The starting design was a helical minibinder of 92 residues, modeled against a type II toxin-antitoxin system VapC family toxin from a Nitrososphaerota archaeon.

Target sequence: MTRRWRFRETGDAKLSLNARSYAFDAGVIFLFYAGVPSVRAFFDRVFAGRASGFVSEVNLAEFYYKTAEKKGVDVAEIQYRQVRGSPLKVVAPDEDTTREAALWKFRNRTLSLADCFAIATWRERAQILLTTDSELAKLKGVKSEYISVP

Starting binder: MDEELEEFRKEVEEELEEVVRKRIGKKEKKEIKKEVKKFKKKEEPEDGEIIKLQAIFLKIFEKYKSPNIMRYIPGGLEDVKKFVEILERALN

In silico complex, binder last:
Amino acid sequence: MTRRWRFRETGDAKLSLNARSYAFDAGVIFLFYAGVPSVRAFFDRVFAGRASGFVSEVNLAEFYYKTAEKKGVDVAEIQYRQVRGSPLKVVAPDEDTTREAALWKFRNRTLSLADCFAIATWRERAQILLTTDSELAKLKGVKSEYISVP
Amino acid sequence: MDEELEEFRKEVEEELEEVVRKRIGKKEKKEIKKEVKKFKKKEEPEDGEIIKLQAIFLKIFEKYKSPNIMRYIPGGLEDVKKFVEILERALN
Repeated sequence: MTRRWRFRETGDAKLSLNARSYAFDAGVIFLFYAGVPSVRAFFDRVFAGRASGFVSEVNLAEFYYKTAEKKGVDVAEIQYRQVRGSPLKVVAPDEDTTREAALWKFRNRTLSLADCFAIATWRERAQILLTTDSELAKLKGVKSEYISVP
Repeated sequence: MDEELEEFRKEVEEELEEVVRKRIGKKEKKEIKKEVKKFKKKEEPEDGEIIKLQAIFLKIFEKYKSPNIMRYIPGGLEDVKKFVEILERALN
């Protein structure tokens, strides 16, 4: 008989695993497909309905083309369709989101435009932005969880 | 780790197994068996074998459109290995 696991984090669990909503950048999706366990934990919460997960169309486009560069378009298409069919919520920027991303880019020239759309998605829809970008993770005014590659 | 999350995953896996067992036709089962055999032949499957299994999952998902199947995405190698175990049980 298997023991019933607690769903809530206890003890040394990261505070980010208590959040009810996440924004994902392309790098975090890439790490999910690489099998990184800490990233899988966030995806599992979204898949189980314990949290909402949001990814901008812009960041999903970045995921697609970078996957295509490394592994080919057929791989990118498969994984893109999987993400789109999953419980992750793929969102298109509206007027306000686009203005927000543009202002982040204007004020932070070293960020990619895709990073700026991830930040805008976080601000509009999510409690925490999950990111693999160390420059993004250093920004004041952005609540993010930096995920390093093991 | 999280027992409630693990129970959720098991329920989704059981539904996926039932779909494969009951809904997949004989020709499709034969093709899936070939890909499973190729995947298991290597100690360290290459990206090509992993991607073929992900493509099989996508076809099942898109054809049967079960709400619980959309909650199971084989990401990395360990997820693909679990998916292969499900396929083996369903196809025996």

The binder's first helix lay against target Asp44, Phe47, Ala48 and Arg50, while its third ran along the target from Val75 to Gly85. From the following loop, binder Ile73 reached target Phe32, Phe47, Gln82 and Ser86, and in the fourth helix Asp79 paired with target Arg40.

All structures and binding outcomes here were predicted from modeled interfaces, not measured. Each candidate was built on, and compared with, the best design so far, called the reference.

## Candidate 1

p.Glu4Lys + p.Leu58Ala replaced a salt-bridge partner of target Arg50 and a leucine resting on target Ile78 and Arg81. The calculation disfavored the pair. Lys4 only grazed Arg50, and Ala58 met target Gln82 instead. Charge reversal and lost hydrophobic surface may both have contributed.

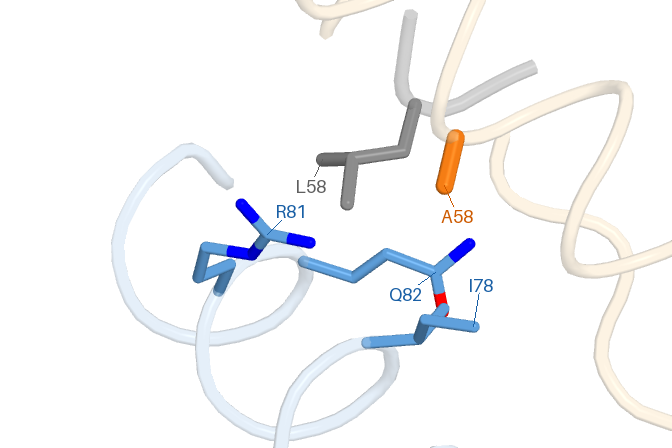
p.Leu58Ala beside target Ile78, Arg81 and Gln82, with the old side chain gray, the new one orange and target residues blue. In every panel, a dashed line is a polar contact in that particular model; only those that persist from model to model count as bonds in the text.

## Candidate 2

In p.Glu15Asp + p.Phe61Ser, the glutamate had no lasting target contact, and the phenylalanine had lain on target Gly85. The predicted effect was positive, and both substitutions entered the reference. Neither new residue held a contact, but binder Leu58 gained target Gln82 and binder Tyr72 gained target Phe47. Removing the ring may have let neighboring residues settle.

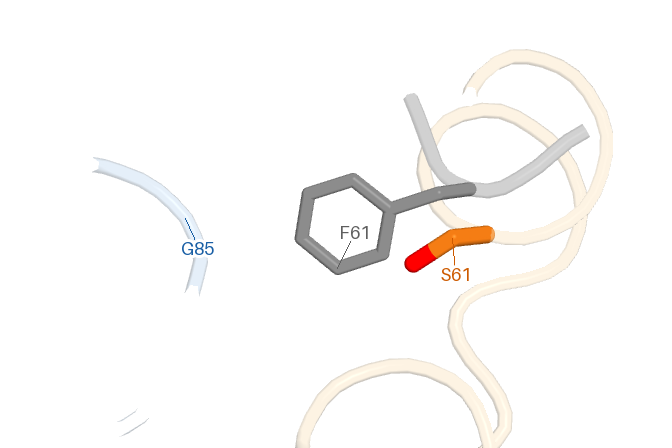
p.Phe61Ser near target Gly85.

## Candidate 3

p.Leu58Asp + p.Ile73Tyr altered a leucine on target Arg81 and Gln82 and an isoleucine among target Phe32, Tyr33, Phe47, Gln82 and Ser86. This candidate was strongly disfavored by the calculation. The pose shifted, with Tyr73 retaining only Tyr33, while Asp58 touched target Ile78 and hydrogen-bonded to Gln82. Tyrosine was perhaps too bulky, and aspartate too polar beside Ile78.

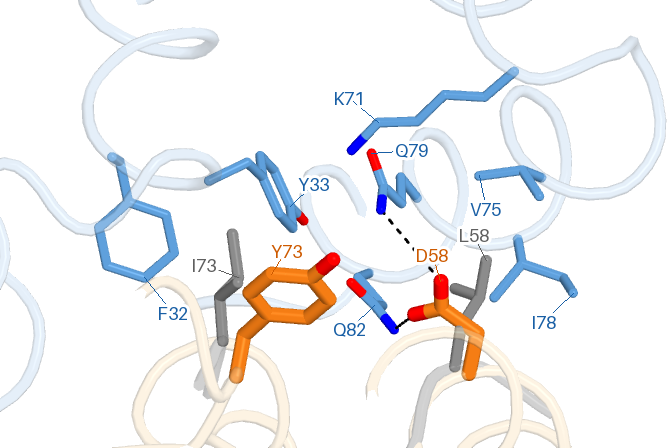
p.Ile73Tyr + p.Leu58Asp with target Phe32, Tyr33, Lys71, Val75, Ile78, Gln79 and Gln82, the old binder superposed on the new pose.

## Candidate 4

Binder Phe8 covered target Phe47 and Ala48, and Ala55 skimmed target Ile78, before p.Phe8Leu + p.Ala55Leu. A large negative effect was predicted. Leu8 kept both partners and Leu55 packed against Ile78, but contacts elsewhere disappeared, including the salt bridge from binder Asp47 to target Lys71. The larger residue at 55 may have disturbed the third helix's fit.

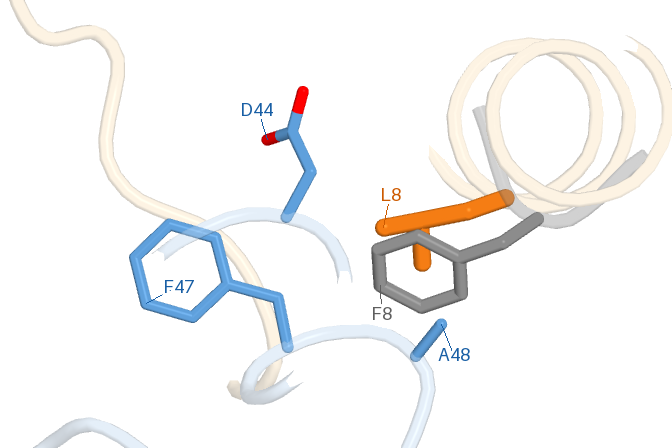
p.Phe8Leu with target Asp44, Phe47 and Ala48.

## Candidate 5

p.Glu4Leu + p.Gln54Asp changed the partner of target Arg50 and a glutamine that touched target Tyr33 and hydrogen-bonded to target Gln79 and Gln82, the latter through a backbone atom. The calculation heavily disfavored it. Leu4 still met Arg50, without a salt bridge, and Asp54 merely brushed target Ile78 and Gln82. Losing polar anchors on two helices was the likely cost.

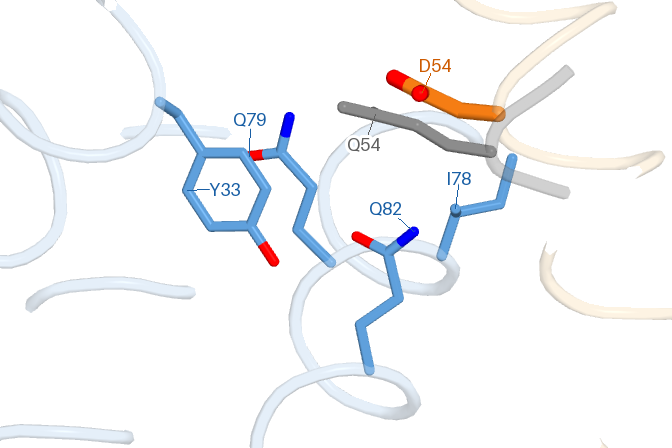
p.Gln54Asp with target Tyr33, Ile78, Gln79 and Gln82.

## Candidate 6

With p.Met1Gln + p.Arg71Tyr, a methionine lacking stable contacts changed alongside an arginine that touched target Pro87 and hydrogen-bonded to the backbone of target Phe47 and Ala48. The predicted effect was strongly negative. Gln1 stayed unengaged, and Tyr71 only packed against Phe47. The ring probably could not replace arginine's flexible, hydrogen-donating tip.

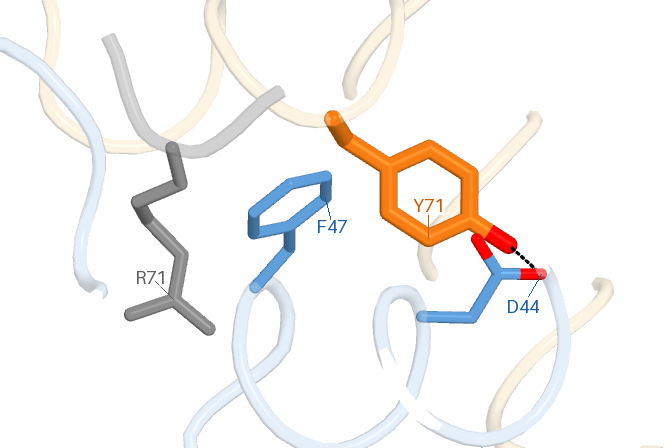
p.Arg71Tyr with target Asp44 and Phe47, the old binder superposed on the new pose.

## Candidate 7

p.Asp47Val + p.Ala55Leu replaced the aspartate paired with target Lys71 and the alanine at the edge of target Ile78. Together they were strongly disfavored by the calculation. Val47 found no steady partner, and although Leu55 packed on Ile78, neighboring Gln54 lost all three of its target partners. Crowding at 55 was again plausible, compounded by the missing salt bridge.

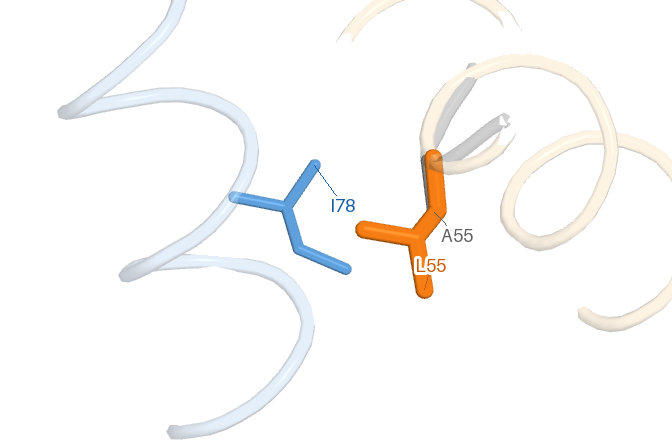
p.Ala55Leu beside target Ile78.

## Candidate 8

p.Arg71Ser + p.Gly75Met revisited the arginine spanning target Phe47, Ala48 and Pro87, along with a loop glycine that grazed target Phe32 and Tyr33. The effect was predicted to be large and negative. Ser71 kept a hydrogen bond to the Phe47 backbone but lost Ala48 and Pro87, while Met75 reached target Phe32 and Arg40. Serine's short reach or the loss of glycine's flexibility could have been responsible.

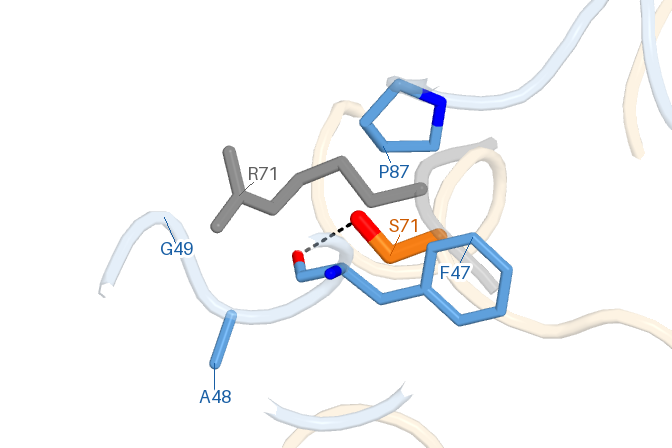
p.Arg71Ser with target Phe47, Ala48, Gly49 and Pro87.

## Candidate 9

Binder Glu4, paired with target Arg50, and Gly75, close to target Phe32 and Tyr33, underwent p.Glu4Tyr + p.Gly75Thr. The calculation strongly disfavored the result. Tyr4 lay on target Ala48 and Arg50, and Thr75 on both aromatic rings. This added packing apparently failed to offset lost salt bridges to Arg50 and, from binder Asp47, to target Lys71.

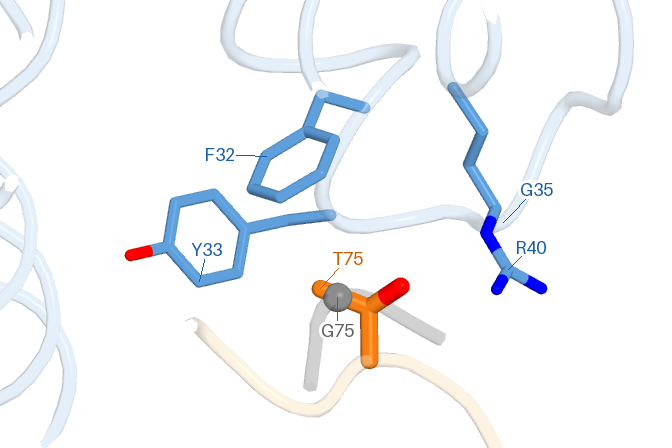
p.Gly75Thr with target Phe32, Tyr33, Gly35 and Arg40.

## Candidate 10

p.Arg9Tyr + p.Ala55Ser exchanged an arginine near the like-charged target Arg40 and the alanine bordering target Ile78. Its predicted effect was negative. Tyr9 hydrogen-bonded to target Arg40 and Asp44, and Ser55 remained marginal. Packing lost by binder Leu5, Gln54 and Tyr72 may have outweighed the relief of charge repulsion.

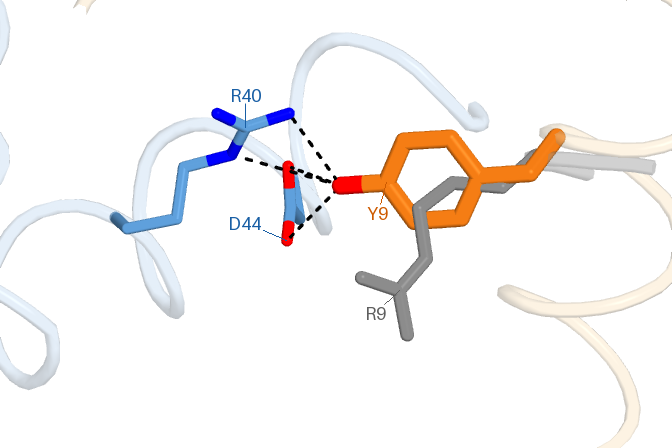
p.Arg9Tyr with target Arg40 and Asp44.

## Candidate 11

Before p.Glu62Ser + p.Tyr72Thr, the glutamate formed a salt bridge with target Arg81 and the tyrosine leaned on target Phe47. The combination was disfavored by the calculation. Ser62 had no stable contact, and Thr72 only skirted target Phe47 and Pro87. Both were probably too short to replace the original interactions.

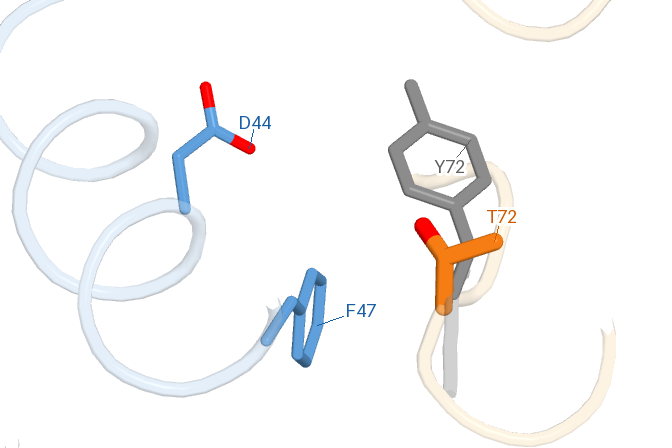
p.Tyr72Thr with target Asp44 and Phe47.

## Candidate 12

p.Leu5Ala + p.Gln54Asn shortened a leucine on target Asp44 and Arg45 and the glutamine engaging target Tyr33, Gln79 and Gln82. The predicted effect was essentially neutral, and the reference stood. Ala5 retained Asp44, and Asn54 hydrogen-bonded to Gln82. A new salt bridge from binder Asp2 to Arg45 may have compensated for the lost contacts.

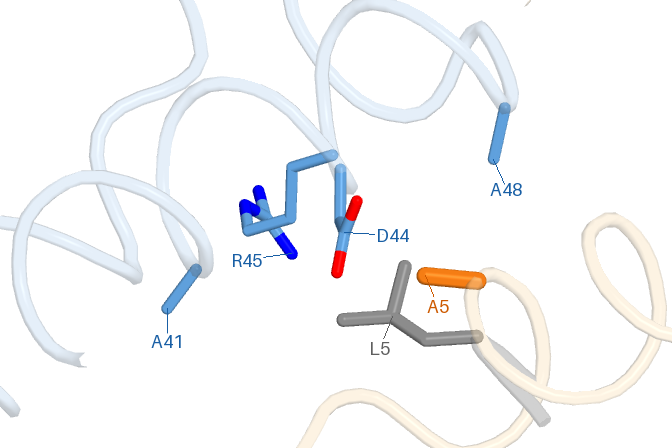
p.Leu5Ala with target Ala41, Asp44, Arg45 and Ala48.

## Candidate 13

p.Phe8Gly + p.Glu62Gln removed the ring on target Phe47 and Ala48 and the charge facing target Arg81. The calculation disfavored this by a wide margin. Gly8 made no lasting contact, whereas Gln62 still hydrogen-bonded to Arg81. Uncovering the hydrophobic patch was a likely cause, and glycine can also destabilize a helix.

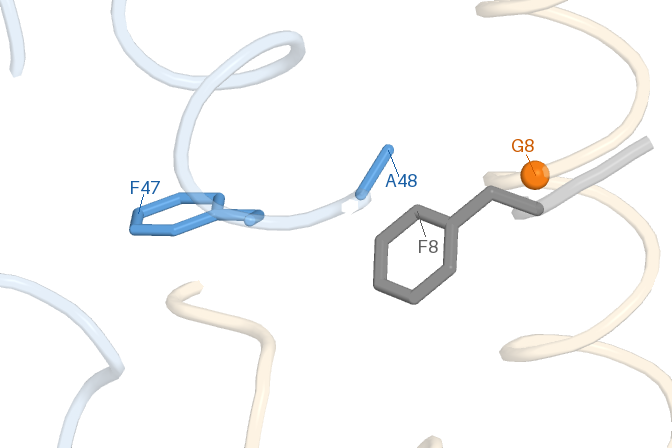
p.Phe8Gly with target Phe47 and Ala48.

## Candidate 14

In p.Phe57Met + p.Met70Tyr, the phenylalanine had no steady target partner, and the methionine had lightly touched target Gly85, Ser86 and Pro87. The calculation favored this candidate, which became the reference. Met57 remained unengaged, but Tyr70 packed on Ser86 and Pro87, and binder Ala55 settled against target Ile78, though a few contacts lapsed elsewhere. Aromatic rings pack well against proline, which may explain the gain, although p.Met70Tyr was never tested alone.

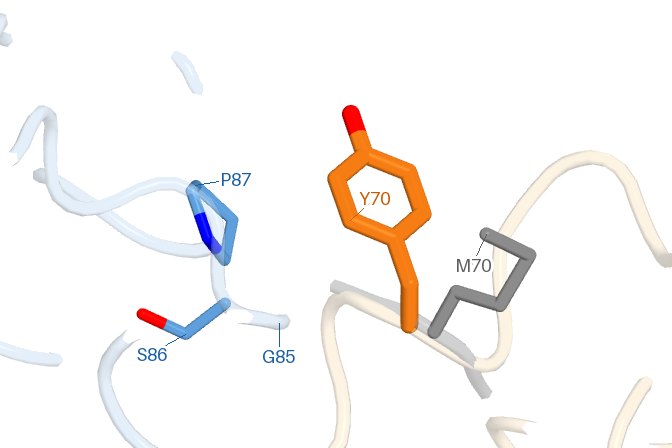
p.Met70Tyr with target Gly85, Ser86 and Pro87.

## Candidate 15

p.Glu62Asp + p.Arg71Met altered the partner of target Arg81 and the arginine that hydrogen-bonded to the backbone of target Phe47 while touching it and target Pro87. A strongly negative effect was predicted. Asp62 preserved the salt bridge, but Met71 kept only Pro87. This pointed toward position 71, where methionine offered length without a hydrogen-bond donor.

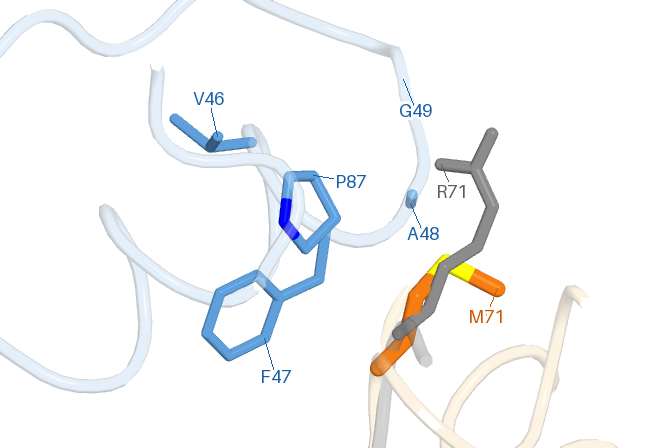
p.Arg71Met with target Val46, Phe47, Ala48, Gly49 and Pro87.

## Candidate 16

p.Glu4Asp + p.Leu5Pro changed the glutamate paired with target Arg50 and a leucine now only grazing target Asp44, Ala48 and Arg50. The pair was disfavored by the calculation. Asp4 lost the salt bridge, and Pro5 just brushed Asp44 and Ala48. Aspartate was probably too short, and proline may have distorted the helix.

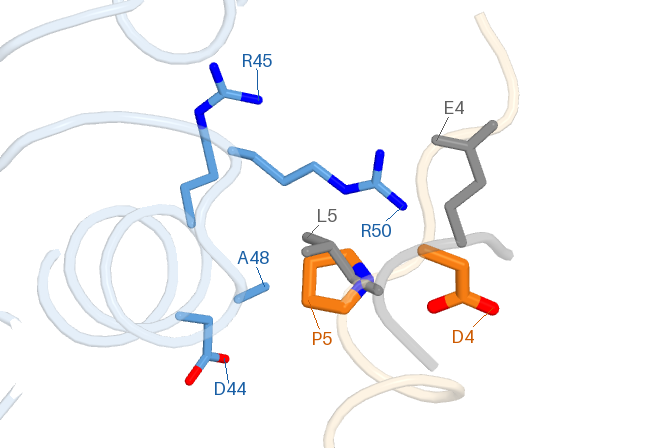
p.Leu5Pro + p.Glu4Asp with target Asp44, Arg45, Ala48 and Arg50.

## The resulting design

Candidate 14 was best overall, carrying p.Glu15Asp + p.Phe57Met + p.Phe61Ser + p.Met70Tyr. Its modeled interface was confident, and the calculation favored it far above the starting design.

Final binder: MDEELEEFRKEVEEDLEEVVRKRIGKKEKKEIKKEVKKFKKKEEPEDGEIIKLQAIMLKISEKYKSPNIYRYIPGGLEDVKKFVEILERALN

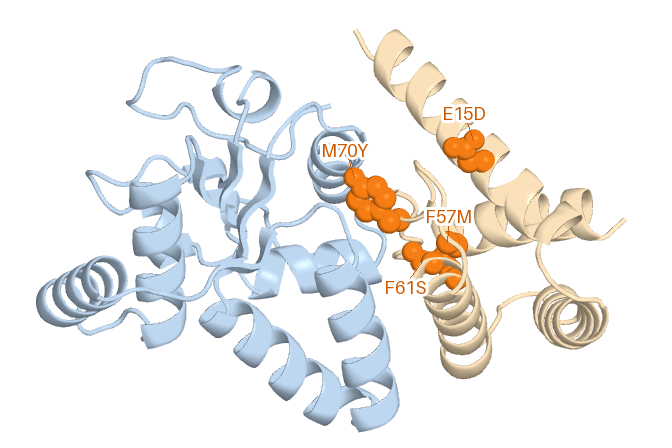
The whole final complex, with the target pale blue, the binder pale orange and side chains that differ from the start as orange spheres.

Because substitutions came in pairs, preferences at single positions remained inferences. The predictions favored a hydrophobic core of binder Phe8 on target Phe47 and Ala48, Leu58 on target Ile78, and a compact Ile73 between target Phe32 and Phe47. In the binder's loop, they favored an aromatic residue at 70 against target Pro87 and arginine at 71, long enough to touch Pro87 while hydrogen-bonding to the Phe47 backbone. Around this core, the preferred designs kept glutamates at 4 and 62 facing target Arg50 and Arg81, an amide at 54 near target Gln82, and a small residue at 61. Binder Arg9 and Asp79 also paired with target Asp44 and Arg40 in the final model.

The predictions argued against enlarging binder Ala55, Ile73 or Gly75, shrinking Phe8 or Leu58, and replacing Glu4 or Arg71. Extra local packing was seldom favored when established polar contacts were lost along with it.